# Fitting a minibinder to a SnoaL-like domain

A surface that mixes charged, polar and nonpolar groups poses a chemical problem: a binder must cover the greasy parts while replacing the hydrogen bonds that polar groups lose when water is displaced. The site considered here, on a SnoaL-like domain-containing protein from unclassified Rhodospirillaceae, presents such a mixture across helices and loops.

Target sequence: MVSAEQNRKIVEDAVAKWQLGNPEAFYQILDENVNWTVIGTTEVSGTYTSRQDFIDDAVRKIGKRIDGQVTPKIVDIITEGDRLVFRWDGSGKMADGTPYHNRYSWAMTFKDGKVVEGTAYLDTALVDRLMELPSG

Starting minibinder, 85 residues: SAKELMKQYKKLNNSMSSEEAKFGVKLYSENKEAIKKAVKNGDDGKFLAIVLQFIKDNAKSDEDTAAILKAALAIYLRQAALAAQ

In silico complex, binder last:
């Protein structure tokens, strides 16, 4: 059984590894069959029904338009039972050199130390602008 | 190769404990540009000097020193991989 305190530690540890240049460490906390929702009506918005689909159809598409990575700064982590809200500020550089600064609230439900459901709340207008850039 | 260095980096990063990762974030964030320059130029002595000064300033035990060294190796591998691309 994994406590709310342990779920917070899982997120904090994954974020530290991400901050060192390994965002994949964060994706590994998602269950293989996670239900992950990106809010809004952007090209990458919707509900993904597996970790791999989320990576392939959202993360990679965003990453092709970012120079380097989007790097997180934790704003807050709020826990209750198996639920956790991870609030973070993301900083990066778009492929055209424009700064990328987004603010996220990722509402997640944990089961046995993995995220089984999550919803990403963010500035979708910025994501629309990012997705207008040519990939690559 | 850049690919082999990145593979070694990811393996090492994935194996880090909470404390190793926290030291790594502090080491890199405080010394980012100097580290990038030292590794790009192949100046291993400068990189080592940065790490040794960080140990002097931050380690309170042999365990801290070991954690810092592991994190420093991960940072080095990533920067070397990026420089080799």
């Amino acid at each position: 059984m994994v406590s709310a305190e342990q779920n917070r530690k899982i997120v904090e540890d994954a974020v530290a590894k991400w901050q060192l240049g390994n965002p994949e460490a964060f994706y590994q906390i998602l269950d293989e069959n996670v239900n992950w929702t990106v809010i809004g009506t952007t090209e990458v918005s919707g509900t993904y029904t597996s970790r791999q689909d989320f990576i392939d159809d959202a993360v990679r598409k965003i990453g092709k338009r970012i120079d380097g990575q989007v790097t997180p700064k934790i704003v807050d982590i709020i826990t209750e039972g198996d639920r956790l809200v991870f609030r973070w500020d993301g900083s990066g550089k778009m492929a055209d050199g424009t700064p990328y600064h987004n603010r996220y609230s990722w509402a997640m439900t944990f089961k046995d130390g993995k995220v089984v459901e999550g919803t990403a709340y963010l500035d979708t207008a910025l994501v629309d602008r990012l997705m207008e850039l040519p990939s690559g | 190769s850049a690919k082999e260095l990145m593979k070694q980096y990811k393996k090492l990063n994935n194996s880090m404990s909470s404390e190793e990762a926290k030291f790594g974030v502090k080491l890199y964030s405080e010394n980012k540009e100097a580290i990038k320059k030292a590794v790009k130029n192949g100046d291993d002595g400068k990189f080592l000097a940065i790490v040794l000064q960080f140990i002097k300033d931050n380690a309170k035990s042999d365990e801290d020193t070991a954690a810092i060294l592991k994190a420093a190796l991960a940072i080095y591998l990533r920067q070397a991989a990026l420089a080799a691309q």

All structures and outcomes described here are computed predictions, and none has been checked by experiment. Each candidate is made from and compared with the reference, the best design so far, which is initially the starting sequence. Substitutions are always in the binder.

## p.Ile75Gln

The substitution p.Ile75Gln leaves predicted binding essentially unchanged. In binder helix 4, Ile75 rests against target Leu20, which the more polar glutamine only grazes. Binder Tyr9 loses its packing against target Gly21 and Asn22, but binder Arg78 gains packing and a hydrogen bond at Leu20, possibly in compensation. Isoleucine is retained.

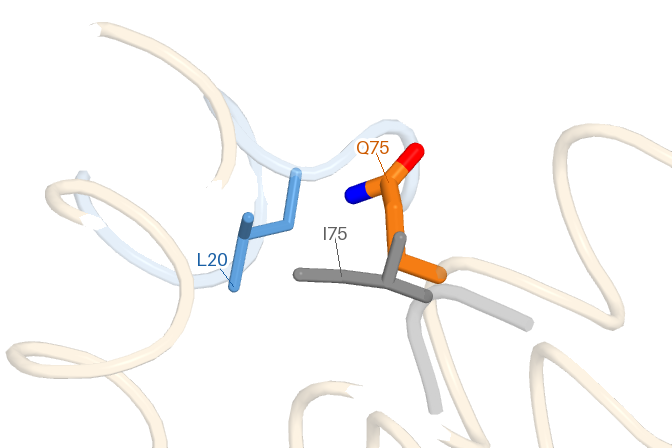
The p.Ile75Gln site is shown near target Leu20, with the old side chain gray, the new one orange and the target blue. Each close-up shows one of several predicted models, with close polar atoms joined by dashes; the text counts only contacts that most of the models share.

## p.Asn13Thr and p.Ala21Leu

Together, p.Asn13Thr and p.Ala21Leu perform about as well as the reference in silico. In helix 1, threonine keeps the hydrogen bond to target Asn22 but gives up asparagine's packing against target Lys17 and Asn22. The backbones of binder Asn14 and Met16 also lose their hydrogen bonds to Lys17. In helix 2, leucine reaches target Asp13, Ala16 and Lys17, whereas alanine hardly meets the surface. Gains and losses may cancel, and the pair is not adopted.

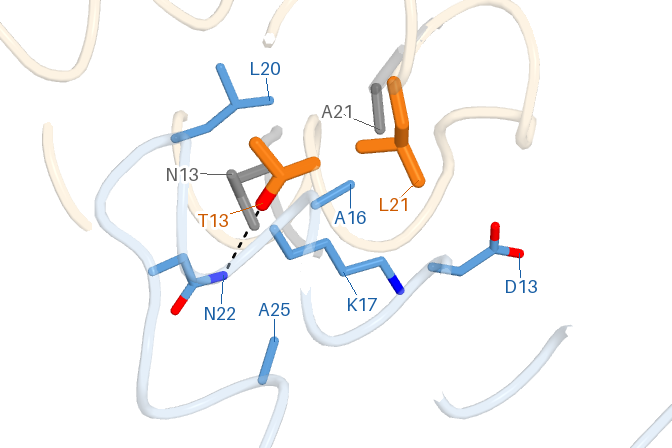
Substitutions p.Asn13Thr and p.Ala21Leu appear with target Asp13, Ala16, Lys17 and Asn22.

## p.Tyr9Ile

The p.Tyr9Ile substitution is predicted to impair binding severely. Tyr9, in helix 1, lies against the target loop at Gly21 and Asn22 and hydrogen-bonds to the backbone of target Leu20. With isoleucine, no reliable binding arrangement emerges. Glycine leaves its backbone exposed, and a flat ring plausibly covers that surface better than a branched chain. The reference stands.

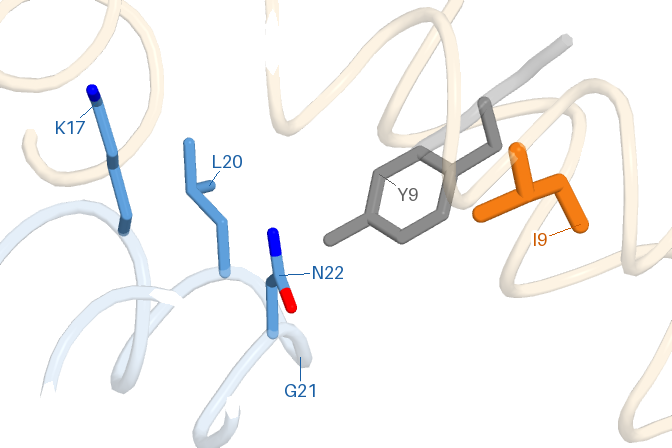
Target Lys17, Leu20, Gly21 and Asn22 are drawn around p.Tyr9Ile.

## p.Asn13Leu and p.Ala67Met

A candidate carrying p.Asn13Leu and p.Ala67Met greatly underperforms in silico and is set aside. Its placement on the target is uncertain. Leucine resembles asparagine in size, but its side chain cannot hydrogen-bond to target Asn22. Ala67, in helix 4, has no persistent target contact, though methionine there could disturb the binder's own fold. The two effects cannot be separated.

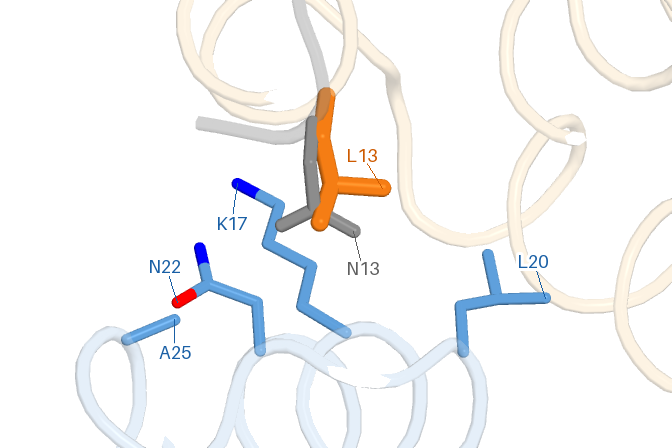
The p.Asn13Leu site is shown with target Lys17, Leu20, Asn22 and Ala25.

## p.Tyr28Leu

The substitution p.Tyr28Leu is predicted to stabilize the complex. Tyrosine at this helix 2 position only brushes target Leu20, whereas leucine packs against it, and binder Met16 now does so too. The smaller aliphatic side chain probably lets a hydrophobic cluster close around the target leucine. This candidate becomes the reference.

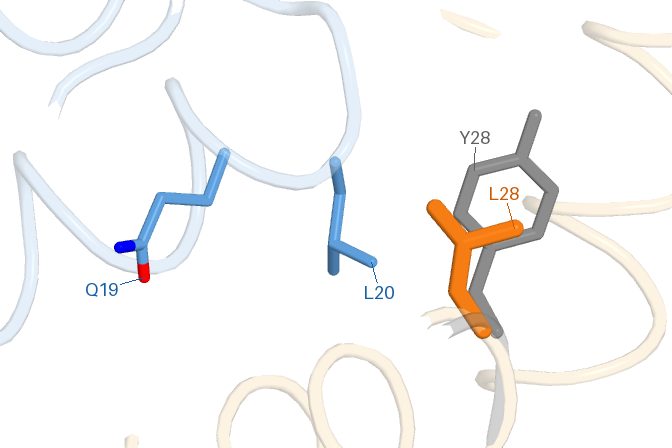
Target Gln19 and Leu20 appear beside p.Tyr28Leu.

## p.Met16Ile

With p.Met16Ile, the design underperforms in silico. Met16, in the loop between helices 1 and 2, contacts target Leu20 and hydrogen-bonds through its backbone to target Lys17. Isoleucine keeps only the Leu20 contact. Binder Ser18 trades its bond to target Lys9 for new contacts at Glu12 and Asp13, while binder Val25 loses its packing against target Ala16 and Leu20. Branching next to the backbone may reshape the loop and displace helix 2. Methionine stays.

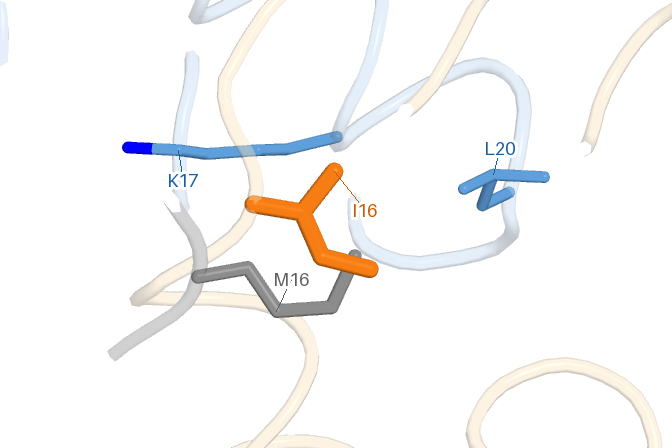
The p.Met16Ile site is drawn with target Lys17 and Leu20.

## p.Asn13Phe

Introducing p.Asn13Phe is predicted to destabilize the complex greatly. In the reference, binder Asn13 nestles against target Lys17 and Asn22, hydrogen-bonding to Asn22 and to the Lys17 backbone. The candidate has no dependable docked structure, perhaps because phenylalanine adds bulk while removing the bonding groups. It is discarded.

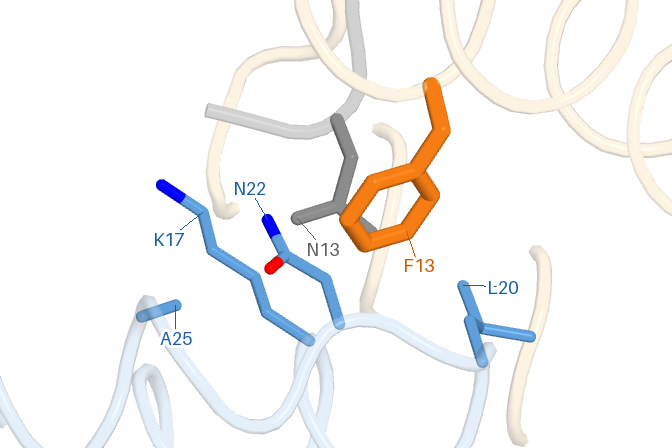
Target Lys17, Leu20, Asn22 and Ala25 surround p.Asn13Phe.

## p.Tyr9Arg and p.Ile75Ser

Combining p.Tyr9Arg with p.Ile75Ser is predicted to impair binding sharply, so neither is kept. A flexible, charged chain replaces the ring over target Gly21 and Asn22, and a small polar group replaces a hydrophobic partner of target Leu20. Either change could explain why the binder can no longer be placed with confidence.

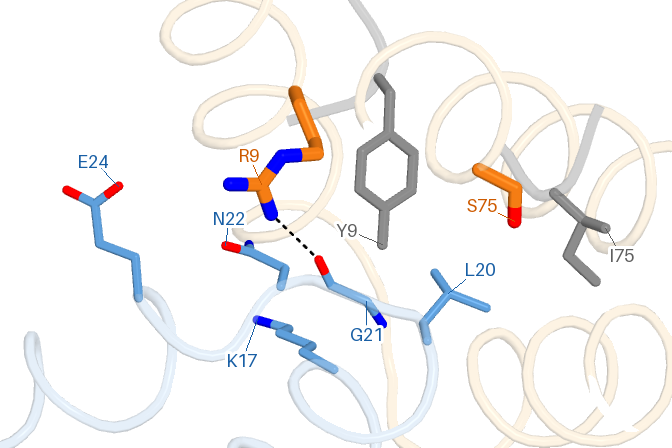
Substitutions p.Tyr9Arg and p.Ile75Ser are shown with target Leu20, Gly21, Asn22 and Glu24.

## p.Asn13Tyr

The p.Asn13Tyr candidate underperforms by a wide margin in silico, with no well-defined binding mode. Tyrosine can form hydrogen bonds, but its hydroxyl probably lies too far from the backbone to reproduce asparagine's bonds to target Lys17 and Asn22. Asparagine remains.

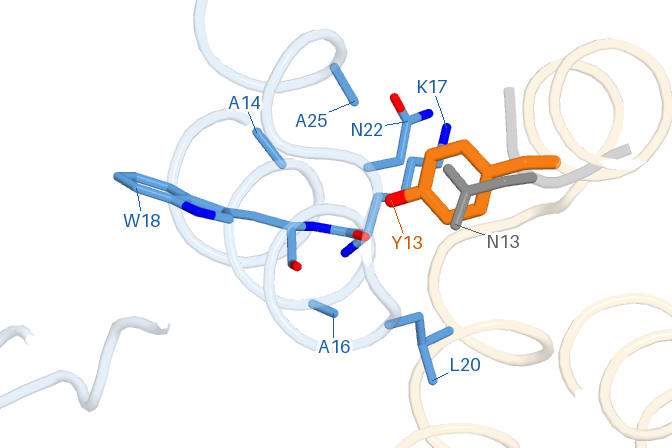
The p.Asn13Tyr variant is overlaid on the reference pose, near target Lys17, Trp18, Leu20 and Asn22.

## p.Asn13His

The substitution p.Asn13His is predicted to destabilize the complex severely and is dropped. Histidine is polar and smaller than tyrosine, yet it too leaves the docking unresolved. The space beside target Lys17 and Asn22 appears to suit a compact hydrogen-bonding group better than a ring.

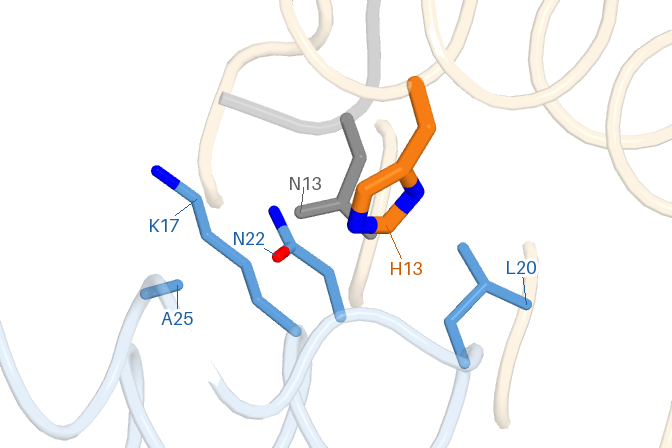
The p.Asn13His site appears with target Lys17, Leu20, Asn22 and Ala25.

## p.Leu28Thr and p.Arg78Met

In silico, the pairing of p.Leu28Thr and p.Arg78Met underperforms heavily. Threonine offers target Leu20 less nonpolar surface than leucine, and methionine removes the charge from a helix 4 residue that leans against target Gly21. No trustworthy complex emerges to show which matters more, and the reference is unchanged.

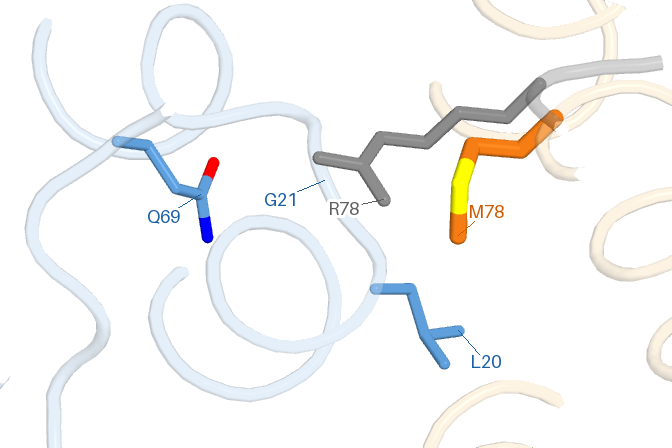
Target Leu20, Gly21 and Gln69 are drawn near p.Arg78Met.

## p.Tyr9Leu and p.Val25Asn

Jointly, p.Tyr9Leu and p.Val25Asn are predicted to impair binding greatly. Leu9 loses the tyrosine's hold on the target loop. In helix 2, valine's packing against target Ala16 and Leu20 gives way to an asparagine that hydrogen-bonds to both backbones and to target Gln19, while touching Gln19 and Leu20.

The binder shifts. Its Ser18 and Ala21 gain packing, but its Lys10 loses a salt bridge to target Glu24 and its Asn13 releases target Lys17. New hydrogen bonds apparently need not repay a disrupted interface. The candidate is rejected.

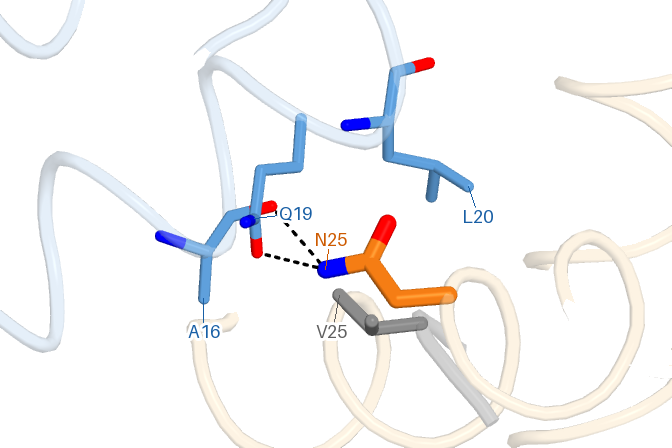
The p.Val25Asn site is shown with target Ala16, Gln19 and Leu20.

## p.Gly24Thr

The p.Gly24Thr substitution is predicted to destabilize the complex strongly, leaving the binder's position uncertain. Gly24, in helix 2, only skims target Leu20, so lost contact hardly explains the result. There may simply be no room for a branched side chain. Glycine is kept.

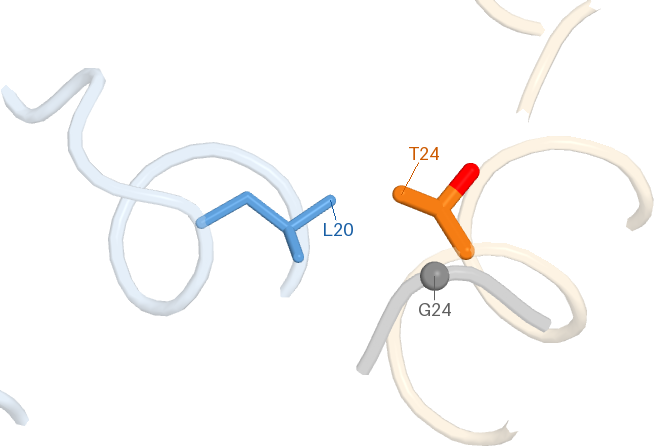
Target Leu20 is drawn beside p.Gly24Thr.

## p.Lys10Tyr and p.Val25Met

With p.Lys10Tyr and p.Val25Met, the candidate drastically underperforms in silico and is not carried forward. The first substitution removes the charge that pairs with target Glu24, and the second may crowd target Ala16 and Leu20. No convincing binding geometry is found, and either could be responsible.

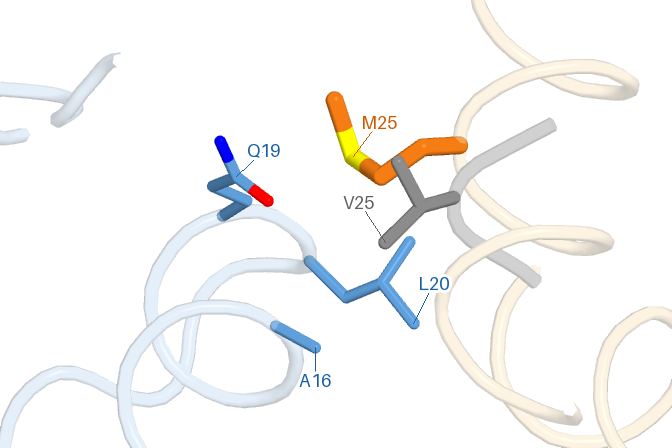
The p.Val25Met site appears with target Ala16, Gln19 and Leu20.

## p.Tyr9Phe

The substitution p.Tyr9Phe is predicted to improve binding greatly. Phenylalanine preserves the packing against target Gly21 and Asn22 while giving up tyrosine's hydrogen bonds to the backbone of target Leu20 and Gly21. Contacts alone do not explain the gain, although the hydroxyl may cost more to strip of water than its bonds return. Alongside the isoleucine, arginine and leucine candidates, this suggests that the ring is what matters. The candidate becomes the reference.

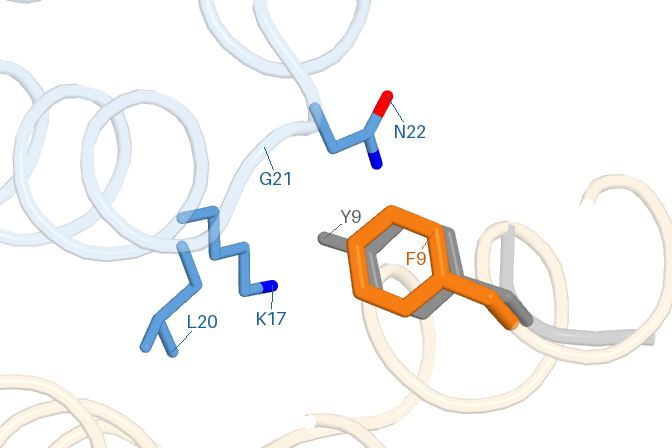
Target Lys17, Leu20, Gly21 and Asn22 frame p.Tyr9Phe.

## p.Ile75Val

Shortening a side chain through p.Ile75Val is predicted to impair binding. Valine scarcely reaches target Leu20, and binder Leu28 loses its packing there too. Glutamine also loosens the position 75 contact without a penalty, but in an earlier reference and with possible compensation from binder Arg78. Isoleucine stays.

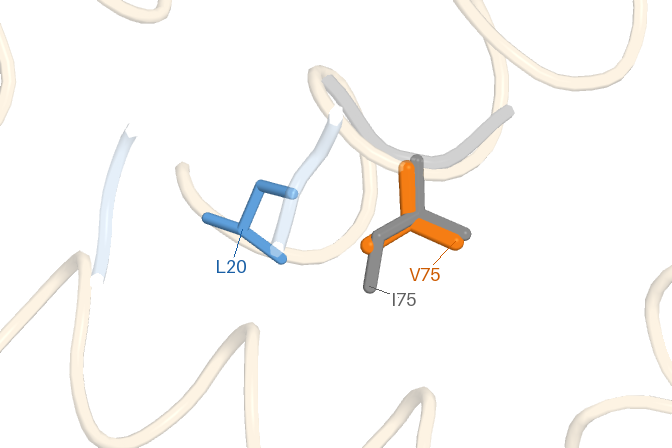
The p.Ile75Val site is shown next to target Leu20.

## p.Met16Leu and p.Ala21Leu

The candidate with p.Met16Leu and p.Ala21Leu outperforms the reference in silico and replaces it. Leu16 only grazes target Lys17 and Leu20, giving up methionine's backbone hydrogen bond and packing. Leu21 turns alanine's marginal contacts into packing against target Asp13, Ala16 and Lys17, whose carbon atoms offer nonpolar surface despite the nearby charges. That coverage plausibly helps, but neither substitution is tested alone, so the credit belongs to the pair.

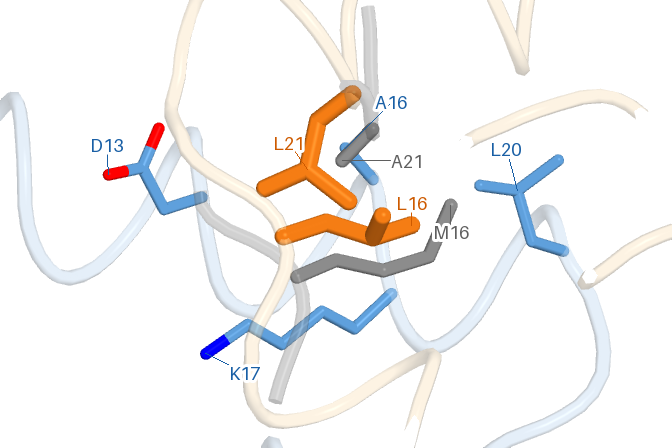
Substitutions p.Met16Leu and p.Ala21Leu are drawn with target Asp13, Ala16, Lys17 and Leu20.

## What the target wants from a binder

The best design combines p.Tyr9Phe, p.Met16Leu, p.Ala21Leu and p.Tyr28Leu. It far outperforms the starting design in silico, and its interface is modelled with confidence.

Final sequence: SAKELMKQFKKLNNSLSSEELKFGVKLLSENKEAIKKAVKNGDDGKFLAIVLQFIKDNAKSDEDTAAILKAALAIYLRQAALAAQ

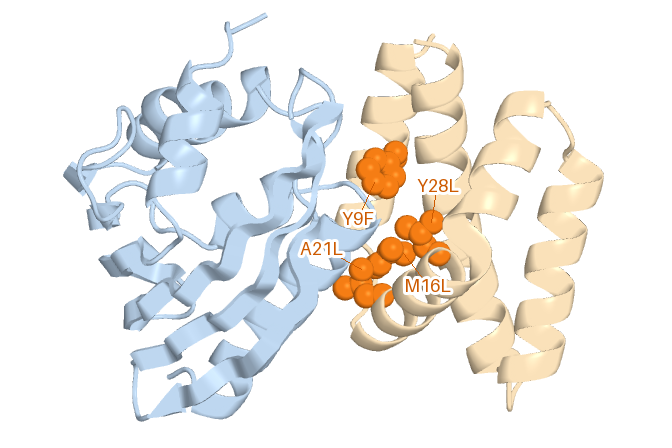
The final complex shows the target in pale blue and the binder in pale orange, with substituted side chains as orange spheres.

The predictions favor a hydrophobic enclosure for target Leu20, built from binder Val25, Leu28 and Ile75. They favor an aromatic ring at binder position 9, preferably phenylalanine, over target Gly21 and Asn22, with binder Arg78 also against Gly21. Leucine at binder position 21, paired with Leu16, extends coverage along the target helix.

Polar contacts border this core. Binder position 13 appears to need a compact hydrogen-bonding side chain: asparagine fits, and threonine is tolerated in one pairing. The final model also retains bonds from binder Lys10 to target Glu24, binder Asn14 to target Lys17 and Asn22, and binder Ser18 to target Lys9 and Asp13, although their separate contributions are untested.

In the binder, the predictions disfavor rings at position 13, loss of the ring at 9, isoleucine at 16, threonine at 24 and valine at 75.